Editing an antibody Fv against a DUF4286 family protein

The target is a DUF4286 family protein from Paludibacter: MYIYNTTFCLEDSALDDWKSWLDEQYIPMMTADGSFTDVRIFRVLAENAGDSFSISVQFSVEALVNVQRWQKEKEQQMALDITRRFGTKVLYFSTVLEVLV

The starting Fv, numbered sequentially along each chain, with H: and L: marking heavy and light residues and target residues left unprefixed: VH: QVQLVQSGAEVKKPGASVKVSCKASGYTISDYSTHWVRQAPGQRLEWMGDISKFKNFAGYNQKFKGRVTITRDTSASTAYMELSSLRSEDTAVYYCARRKNSAFDSWGQGTLVTVSS VL: DIVMTQSPLSLPVTPGEPASISCRSRQSLLRSNGNTYLAWYLQKPGQSPQLLIYKASNRFSGVPDRFSGSGSGTDFTLKISRVEAEDVGVYYCFQDLGAPLTFGGGTKLEIK

Predicted complex (target, then binder):
């Protein structure tokens, strides 16, 4: 069992539009074929947040091959869509976590 | 004490490129995004793009369609804007600016770029 | 693009009198955190722009208190309670909500 984590770094002015994108486009896209399930959303607590902050969006995934397929087939288009919609106000990075307990 | 100092005026022919520098002092340049704004004679201010404080990520106004490149050299405390395939309508004053509190609180002195045949 | 529209285009004022400049955005600049992403700049003749007001109503450091900004949503006003000769120039409103970031067309304030 794995967690696919994506951390979004947001400027505060982009939050409302990002929430709309998250709910209307990102989550539906990630969960469409059943590979990614059980979305959990966290605010990342960090020093020097200022006028920006980070949000972790996590999905459960059964196999690493599903993450690899997502990254190969979908991620580049998503990155272009984020840049087109938000410019530099929204950036992200992803990590894969293995569930140990 | 916050200051942005830009490179000097340039005269270019159509089809050439120009690279304008913007040296920051009084603050750490990577703590803020640096933006580029131009103003053609008698026209409004026009945003061209920025380089983010996050990971040297640049964003652009799509009007320029890949002709503009914005970079930063943190060790030199300097941002750069390069505009390629110059046209006569690119004749303008080019400004760099620091973004803070969702506004441009410090501006460079401007760099006149003249494009003439 | 978020279109920003200013009025008037030109504003002749007698020194000592008030002035009022309007700005309208095609969409709301107010967000759920209570911030309004609107700024005002003055560009004096031959100079770079200088920040007057950020987040709709906050005076930037060193800006005289005769300048005030108001409004929310789509309608914004910059007021000068008592115009002085040094206030001559072009005033721009600016939105910092969505890329491309956009300026209004400007209002030229001049002494008559």
């Amino acid at each position: 069992m794995y967690i696919y984590n994506t951390t979004f770094c947001l400027e505060d002015s982009a939050l409302d539009d990002w929430k709309s994108w998250l709910d209307e486009q990102y989550i539906p896209m990630m969960t469409a074929d059943g590979s990614f399930t059980d979305v959990r959303i966290f605010r990342v607590l960090a020093e020097n947040a200022g006028d920006s902050f980070s949000i972790s969006v996590q999905f459960s995934v059964e196999a690493l091959v599903n993450v690899q397929r997502w990254q190969k087939e979908k991620e580049q288009q998503m990155a272009l869509d984020i840049t087109r919609r938000f410019g530099t106000k929204v950036l992200y990075f992803s990590t894969v976590l293995e569930v140990l307990v | 004490q916050v200051q942005l100092v830009q490179s000097g005026a340039e005269v270019k022919k159509p089809g050439a490129s120009v690279k304008v520098s913007c040296k920051a002092s009084g603050y750490t340049i990577s703590d803020y995004s640096t933006h580029w704004v131009r103003q053609a004679p008698g026209q409004r201010l026009e945003w061209m793009g920025d380089i983010s404080k996050f990971k040297n990520f640049a964003g652009y106004n799509q009007k320029f369609k890949g002709r503009v490149t914005i970079t930063r050299d943190t060790s030199a405390s300097t941002a750069y804007m390069e505009l390629s395939s110059l046209r006569s309508e690119d004749t303008a004053v080019y400004y760099c600016a620091r973004r803070k509190n969702s506004a441009f609180d410090s501006w460079g002195q401007g760099t006149l770029v003249t494009v003439s045949s | 693009d978020i279109v920003m529209t200013q009025s008037p285009l030109s504003l002749p004022v007698t020194p000592g009198e008030p002035a009022s400049i309007s700005c309208r955005s095609r969409q709301s600049l107010l967000r759920s955190n209570g911030n309004t992403y609107l700024a005002w700049y003055l560009q004096k003749p031959g100079q770079s722009p200088q920040l007057l007001i950020y987040k709709a109503s906050n005076r930037f450091s060193g800006v005289p208190d005769r300048f005030s900004g108001s409004g929310s949503g789509t309608d914004f006003t910059l007021k000068i309670s008592r115009v002085e000769a040094e206030d001559v120039g072009v005033y721009y409103c600016f939105q910092d909500l969505g890329a491309p970031l956009t300026f209004g067309g400007g209002t030229k304030l001049e002494i008559k």

Every structure and outcome here is computed rather than measured, with each effect judged by comparing predicted interfaces.

Round 1 tries H:F54->L + L:S32->G + L:L97->Q, and the modelled interaction gets much weaker. In the starting design, H:F54 in CDR-H2 rests on L91, L:S32 in CDR-L1 hydrogen-bonds to D16, and L:L97 in CDR-L3 lies against S13. The edits remove an aromatic ring and a hydroxyl and make a greasy side chain polar. The variant cannot be placed reliably, so the cause is unclear. The starting design remains the parent, the one that further edits build on.

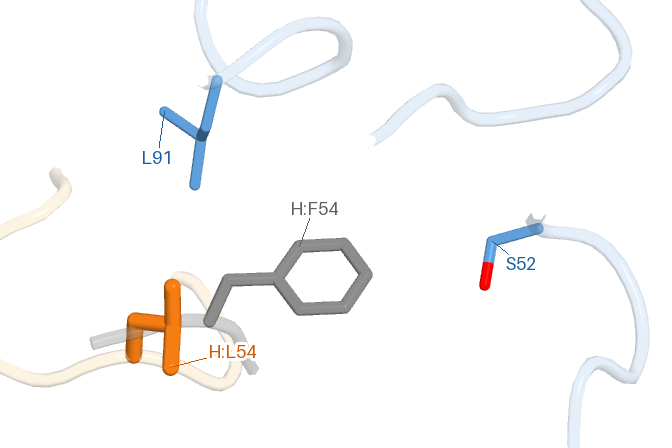
H:F54->L near target S52 and L91, with the variant laid onto the parent's pose, the old side chain gray, the new one orange and target residues blue. Throughout, dashed lines are the polar contacts of just the one model drawn; only those that persist from model to model count as bonds in the text.

Round 2 makes one edit in CDR-H3, H:R99->H, which is predicted to boost binding greatly. The arginine forms a salt bridge with E11 but also sits near the positive K89. Histidine, shorter and mostly neutral, only grazes E11, while H:F54 gains contact with L10. Relief from repulsion or crowding plausibly outweighs the lost salt bridge. This variant becomes the parent.

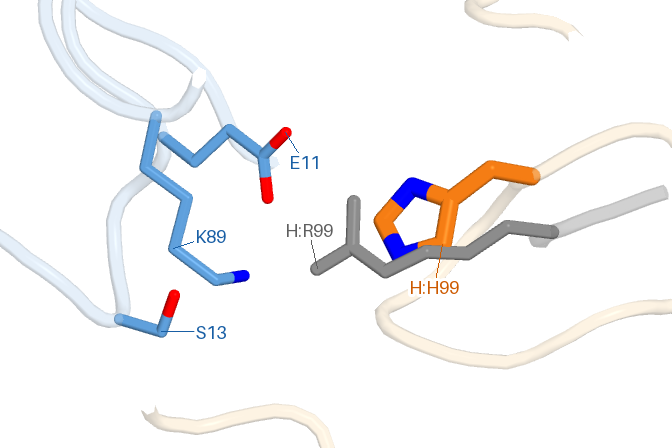
H:R99->H with target E11, S13 and K89.

In round 3, H:S52->N + L:N35->S + L:L101->V comes out far behind in the prediction. H:N52 keeps the serine's contact with T88, adds a hydrogen bond to its backbone and reaches L91. However, neighboring H:K53 loses its salt bridge to D51, and H:F54 leaves L10 and E11. The shortened light-chain residues also give up faint contacts with D12 and K89. The larger asparagine may displace CDR-H2, though its effect is not isolated.

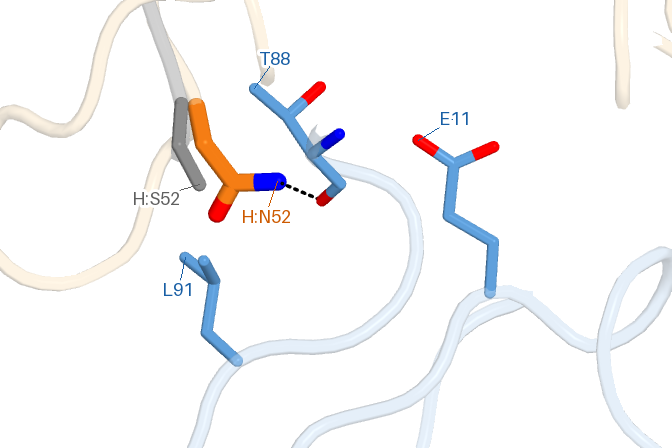
H:S52->N with target E11, T88 and L91.

Round 4 pairs L:D96->E + L:L101->I in CDR-L3, and is predicted to diminish binding sharply. Glutamate keeps the aspartate's backbone hydrogen bond to K89 but loses the salt bridge, while staying near the negative E11. Isoleucine loses the leucine's light touch on K89. A likely reading is that the longer acid still pays for repulsion without the compensating attraction. Neither edit is kept.

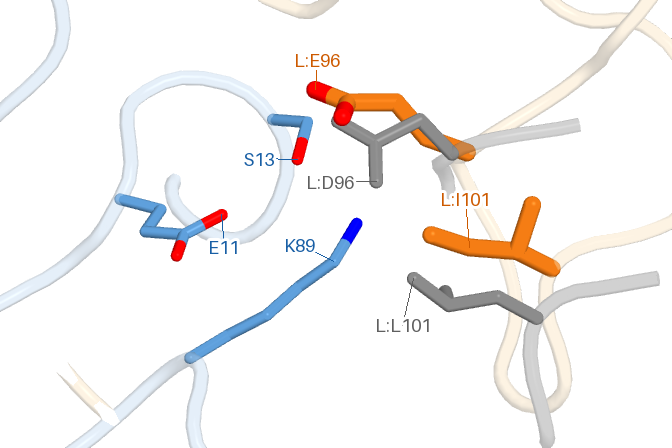
L:D96->E + L:L101->I with target E11, S13 and K89.

With H:D50->S + H:N101->D + L:L97->N in round 5, the modelled interaction gets far weaker. In the parent, H:D50 hydrogen-bonds to T88, H:N101 skims D51 and L:L97 meets S13. A new acid beside D51 could be repelled, and serine might fall short of T88, but the variant has no dependable placement to test either idea. The parent stands.

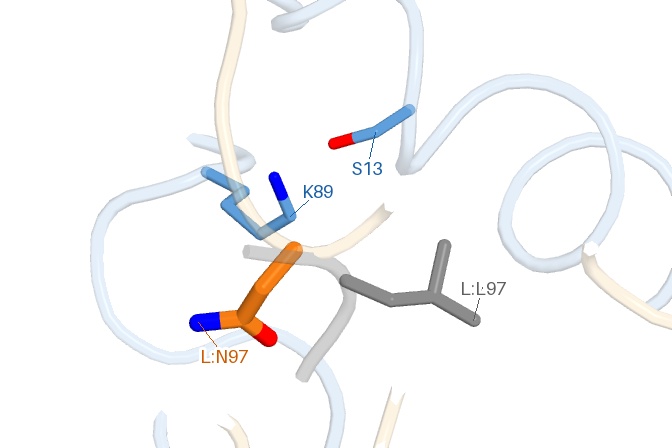
L:L97->N with target S13 and K89.

Round 6 brings L:A56->G + L:L97->V, which comes out ahead in the prediction. The CDR-L2 residue makes no lasting target contact as either alanine or glycine. In CDR-L3, valine trades the leucine's contact with S13 for a slight one with K89, and L:D96 gains a backbone hydrogen bond to S13. The smaller side chain may let the loop settle closer. Both edits carry forward.

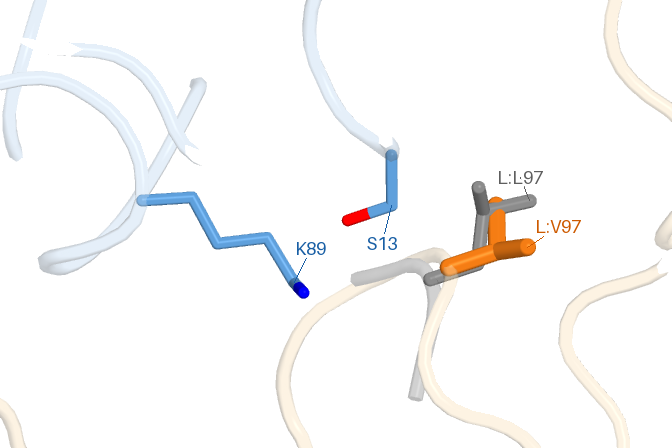
L:L97->V with target S13 and K89.

Round 7, H:F54->K + H:K55->F, is predicted to diminish binding greatly. The parent's H:F54 now nestles among C9, L10, E11, S52 and L91, all on target strands, while H:K55 lies along L91 and hydrogen-bonds to the Y92 backbone. After the swap, H:K54 finds no stable partner, H:F55 keeps only L91, and the binder shifts. Moving the ring one position along apparently cannot replace its original fit.

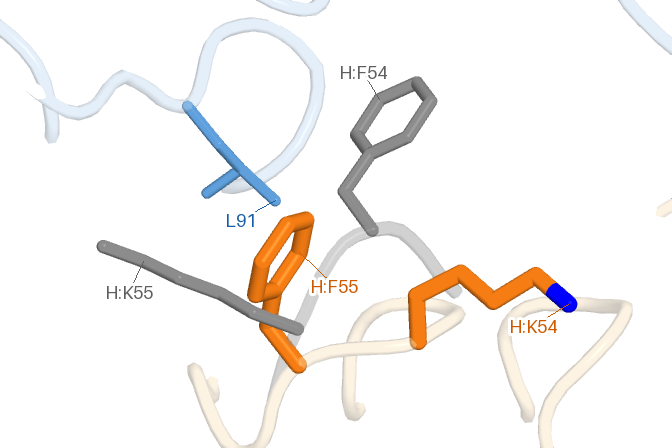
H:F54->K + H:K55->F with target L91, the parent laid onto the new pose.

In round 8, H:F54->K + L:T36->N + L:L101->S makes the modelled interaction weaker. Lysine again abandons the ring's contacts, and H:K55 lets go of L91 and Y92. L:N36 stays off the target like the threonine before it, and L:S101 brushes K89 as leucine does. Elsewhere, L:R31 gains a salt bridge to D17 and L:A99 meets F86, which may partly offset the losses. The parent is unchanged.

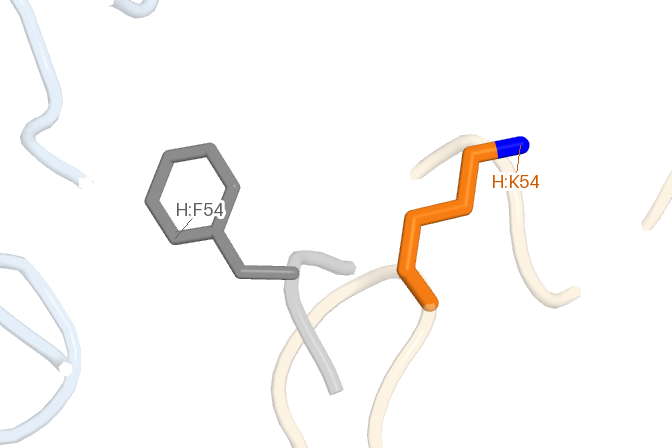
H:F54->K with the parent laid onto the new pose and no target residue near enough to draw.

Round 9 tests H:K55->F + H:A58->T and lands far behind in the prediction. Phenylalanine loses the hydrogen bond to Y92 and hardly reaches L91. Threonine adds only a glancing contact with T83 to the alanine's faint one with T88. Although unedited, H:F54 comes away from C9, L10 and E11, suggesting that nearby changes can unseat it. Both edits are dropped.

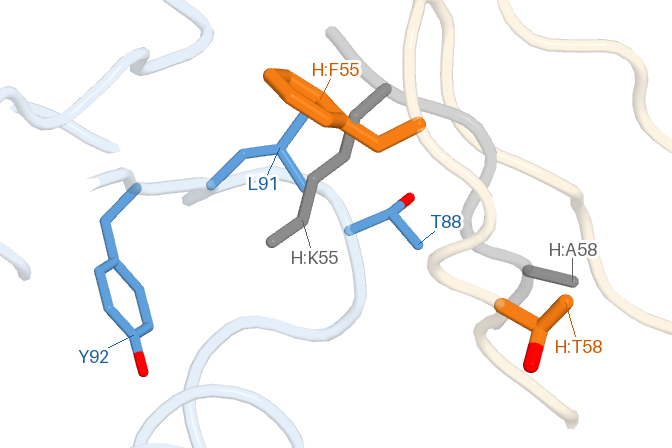
H:K55->F + H:A58->T with target T88, L91 and Y92.

For round 10, H:K55->F + L:L101->S leaves predicted binding about the same. This time the new ring spreads over C9, L91, Y92 and F93, replacing the lysine's hydrogen bond with broader packing. The hydroxyl-bearing L:S101 hydrogen-bonds to K89, and the D17 and F86 contacts reappear, while H:F57 leaves T83. Gains and losses seem to cancel, so phenylalanine can be tolerated here in some company. The parent is retained.

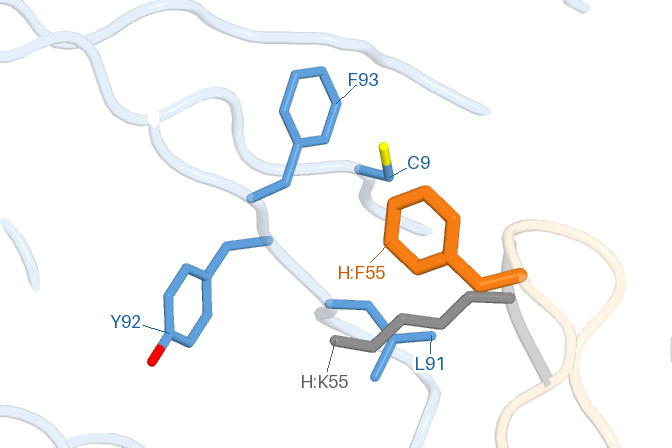
H:K55->F with target C9, L91, Y92 and F93.

Round 11 combines H:F54->K + H:F57->A + H:A58->T, all in CDR-H2, and the modelled interaction weakens sharply. Once more H:K54 is disengaged and H:K55 loses L91 and Y92. H:A57 keeps the phenylalanine's contact with L91 but not T83, and H:T58 only skims T83 and T88. Every variant with H:K54 has fallen behind, which suggests that a flexible, charged side chain suits this partly hydrophobic patch poorly.

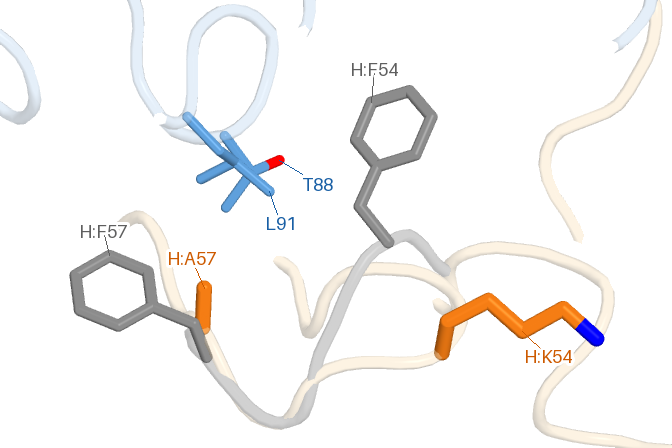
H:F54->K + H:F57->A with target T88 and L91, the parent laid onto the new pose.

Round 12 makes the lone edit H:D50->G, which is predicted to diminish binding. The aspartate, at the start of CDR-H2, presses against T88 and hydrogen-bonds to it, whereas glycine has no side chain and scarcely reaches it. H:K55 also loses L91 and Y92, and H:N101 loses a backbone hydrogen bond to D51. New contacts from H:Q62 to R84 and L:R31 to D17 apparently do not compensate, and the aspartate stays.

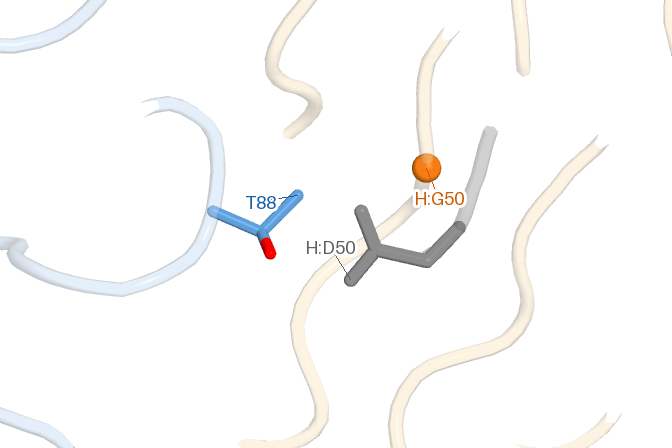
H:D50->G with target T88.

In round 13, H:K55->L + H:A58->N + H:K100->G comes out far behind in the prediction. Leucine holds neither L91 nor Y92, and asparagine makes only marginal contact with T83 and T88. In CDR-H3, glycine removes a positive charge from the edge of D51. As in round 9, which edits the same CDR-H2 positions, H:F54 slips off C9, L10 and E11, a plausible part of the cost. The edits are discarded.

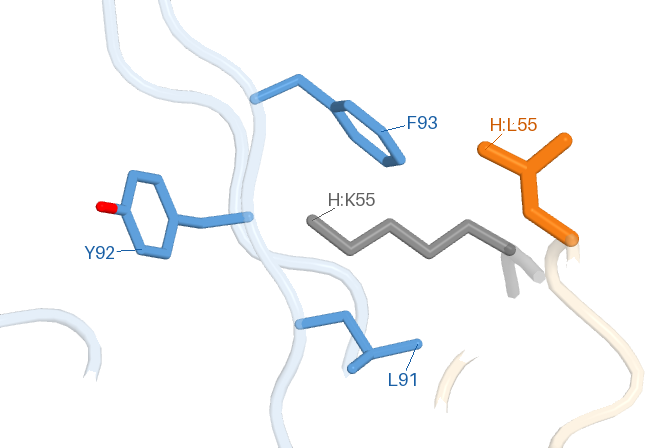
H:K55->L with target L91, Y92 and F93.

Round 14 changes only L:Y37->L, and the modelled interaction becomes much weaker. This CDR-L1 tyrosine lies against the helical residues D12 and S13 and hydrogen-bonds to D12. Leucine retains just S13, and the heavy chain loses its Y92 hydrogen bond and T83 contact. The acidic site probably needs the ring's reach and the hydroxyl's ability to donate a hydrogen bond. Tyrosine is kept.

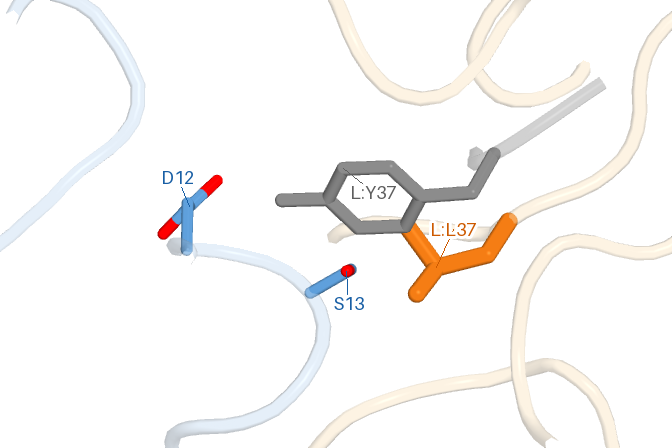
L:Y37->L with target D12 and S13.

Round 15 applies H:F54->N + L:S32->T + L:Y37->N, and predicted binding falls steeply. Small amides replace both the ring on the strand patch and the ring beside D12, while threonine adds bulk where serine bonds to D16. Losing the aromatics would fit earlier rounds, but the variant's position is too uncertain for contacts to explain the result. The parent holds.

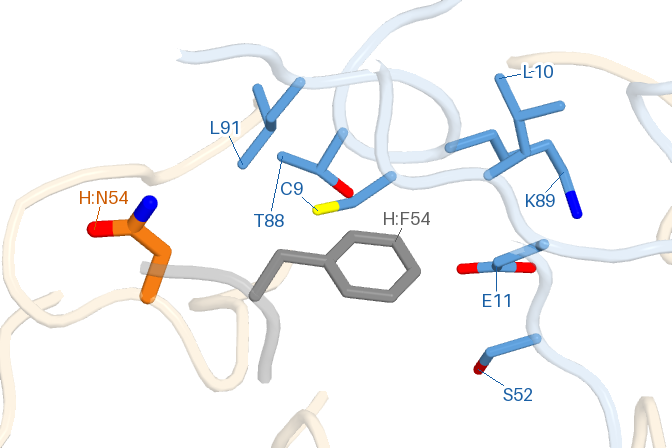
H:F54->N with target C9, L10, E11, S52, T88, K89 and L91, the variant laid onto the parent's pose.

In round 16, H:F57->A + L:P100->E + L:L101->S comes out ahead in the prediction. Alanine gives up T83 but keeps L91, L:E100 stays off the target as proline does, and L:S101 still just grazes K89. The gains lie elsewhere: L:G98 takes over from L:D96 in making a backbone hydrogen bond to K89, L:A99 settles on F86, and L:R31 pairs with D17. CDR-L3 may be adjusting its fit, though no single edit can take the credit. All three are kept.

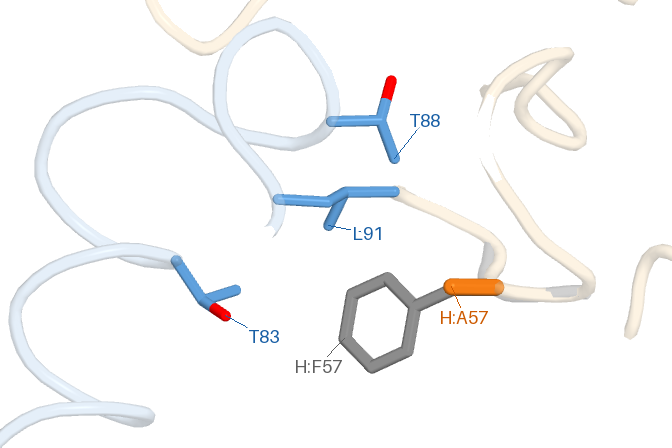
H:F57->A with target T83, T88 and L91.

The best design overall carries H:F57->A + H:R99->H + L:A56->G + L:L97->V + L:P100->E + L:L101->S. Its interface is confidently modelled, and it comes out far ahead of the start in the prediction.

Its sequence is: VH: QVQLVQSGAEVKKPGASVKVSCKASGYTISDYSTHWVRQAPGQRLEWMGDISKFKNAAGYNQKFKGRVTITRDTSASTAYMELSSLRSEDTAVYYCARHKNSAFDSWGQGTLVTVSS VL: DIVMTQSPLSLPVTPGEPASISCRSRQSLLRSNGNTYLAWYLQKPGQSPQLLIYKGSNRFSGVPDRFSGSGSGTDFTLKISRVEAEDVGVYYCFQDVGAESTFGGGTKLEIK

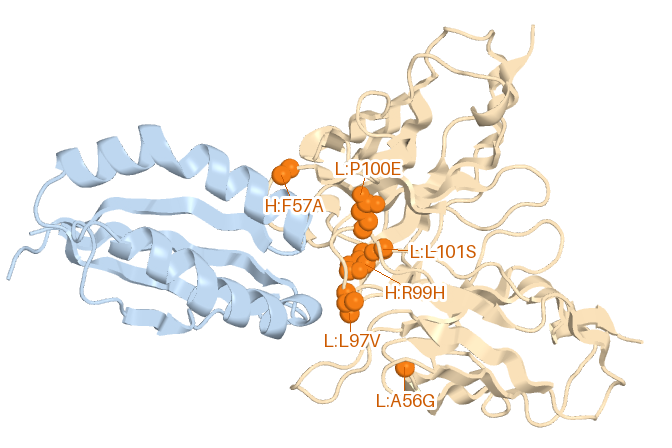
The whole final complex, with the target pale blue, the binder pale orange and side chains that differ from the start as orange spheres.

On the target's strands, the predictions favor an aromatic ring at H:F54, covering C9, L10, E11, S52 and L91. Every variant replacing it falls behind, although each carries other edits too. Around it, they favor a hydrogen-bond acceptor at H:D50 for T88, small residues at H:S52 and H:A58, and a side chain at H:K55 that stays engaged with L91 and Y92. The ring at H:F57 appears dispensable.

Along the acidic helix, the predictions favor hydrogen-bond donors and positive charge: L:Y37 for D12, L:S32 for D16, L:R31 for D17, and L:K55 bridging D12 and the loop residue D51. The tyrosine has the clearest support, while the D17 salt bridge also appears in losing designs and is not sufficient alone. Near K89, they favor the short acid L:D96 and histidine over arginine at H:99. The compact L:V97 and L:S101 both belong to winning combinations, and every variant with that serine brings L:A99 onto F86.

The changes to avoid, according to these predictions, are placing a long positive side chain beside K89, lengthening the acid that pairs with it, stripping the partners of D12 or T88, and making CDR-H2 edits that pull H:F54 off its patch, even when they add a contact of their own.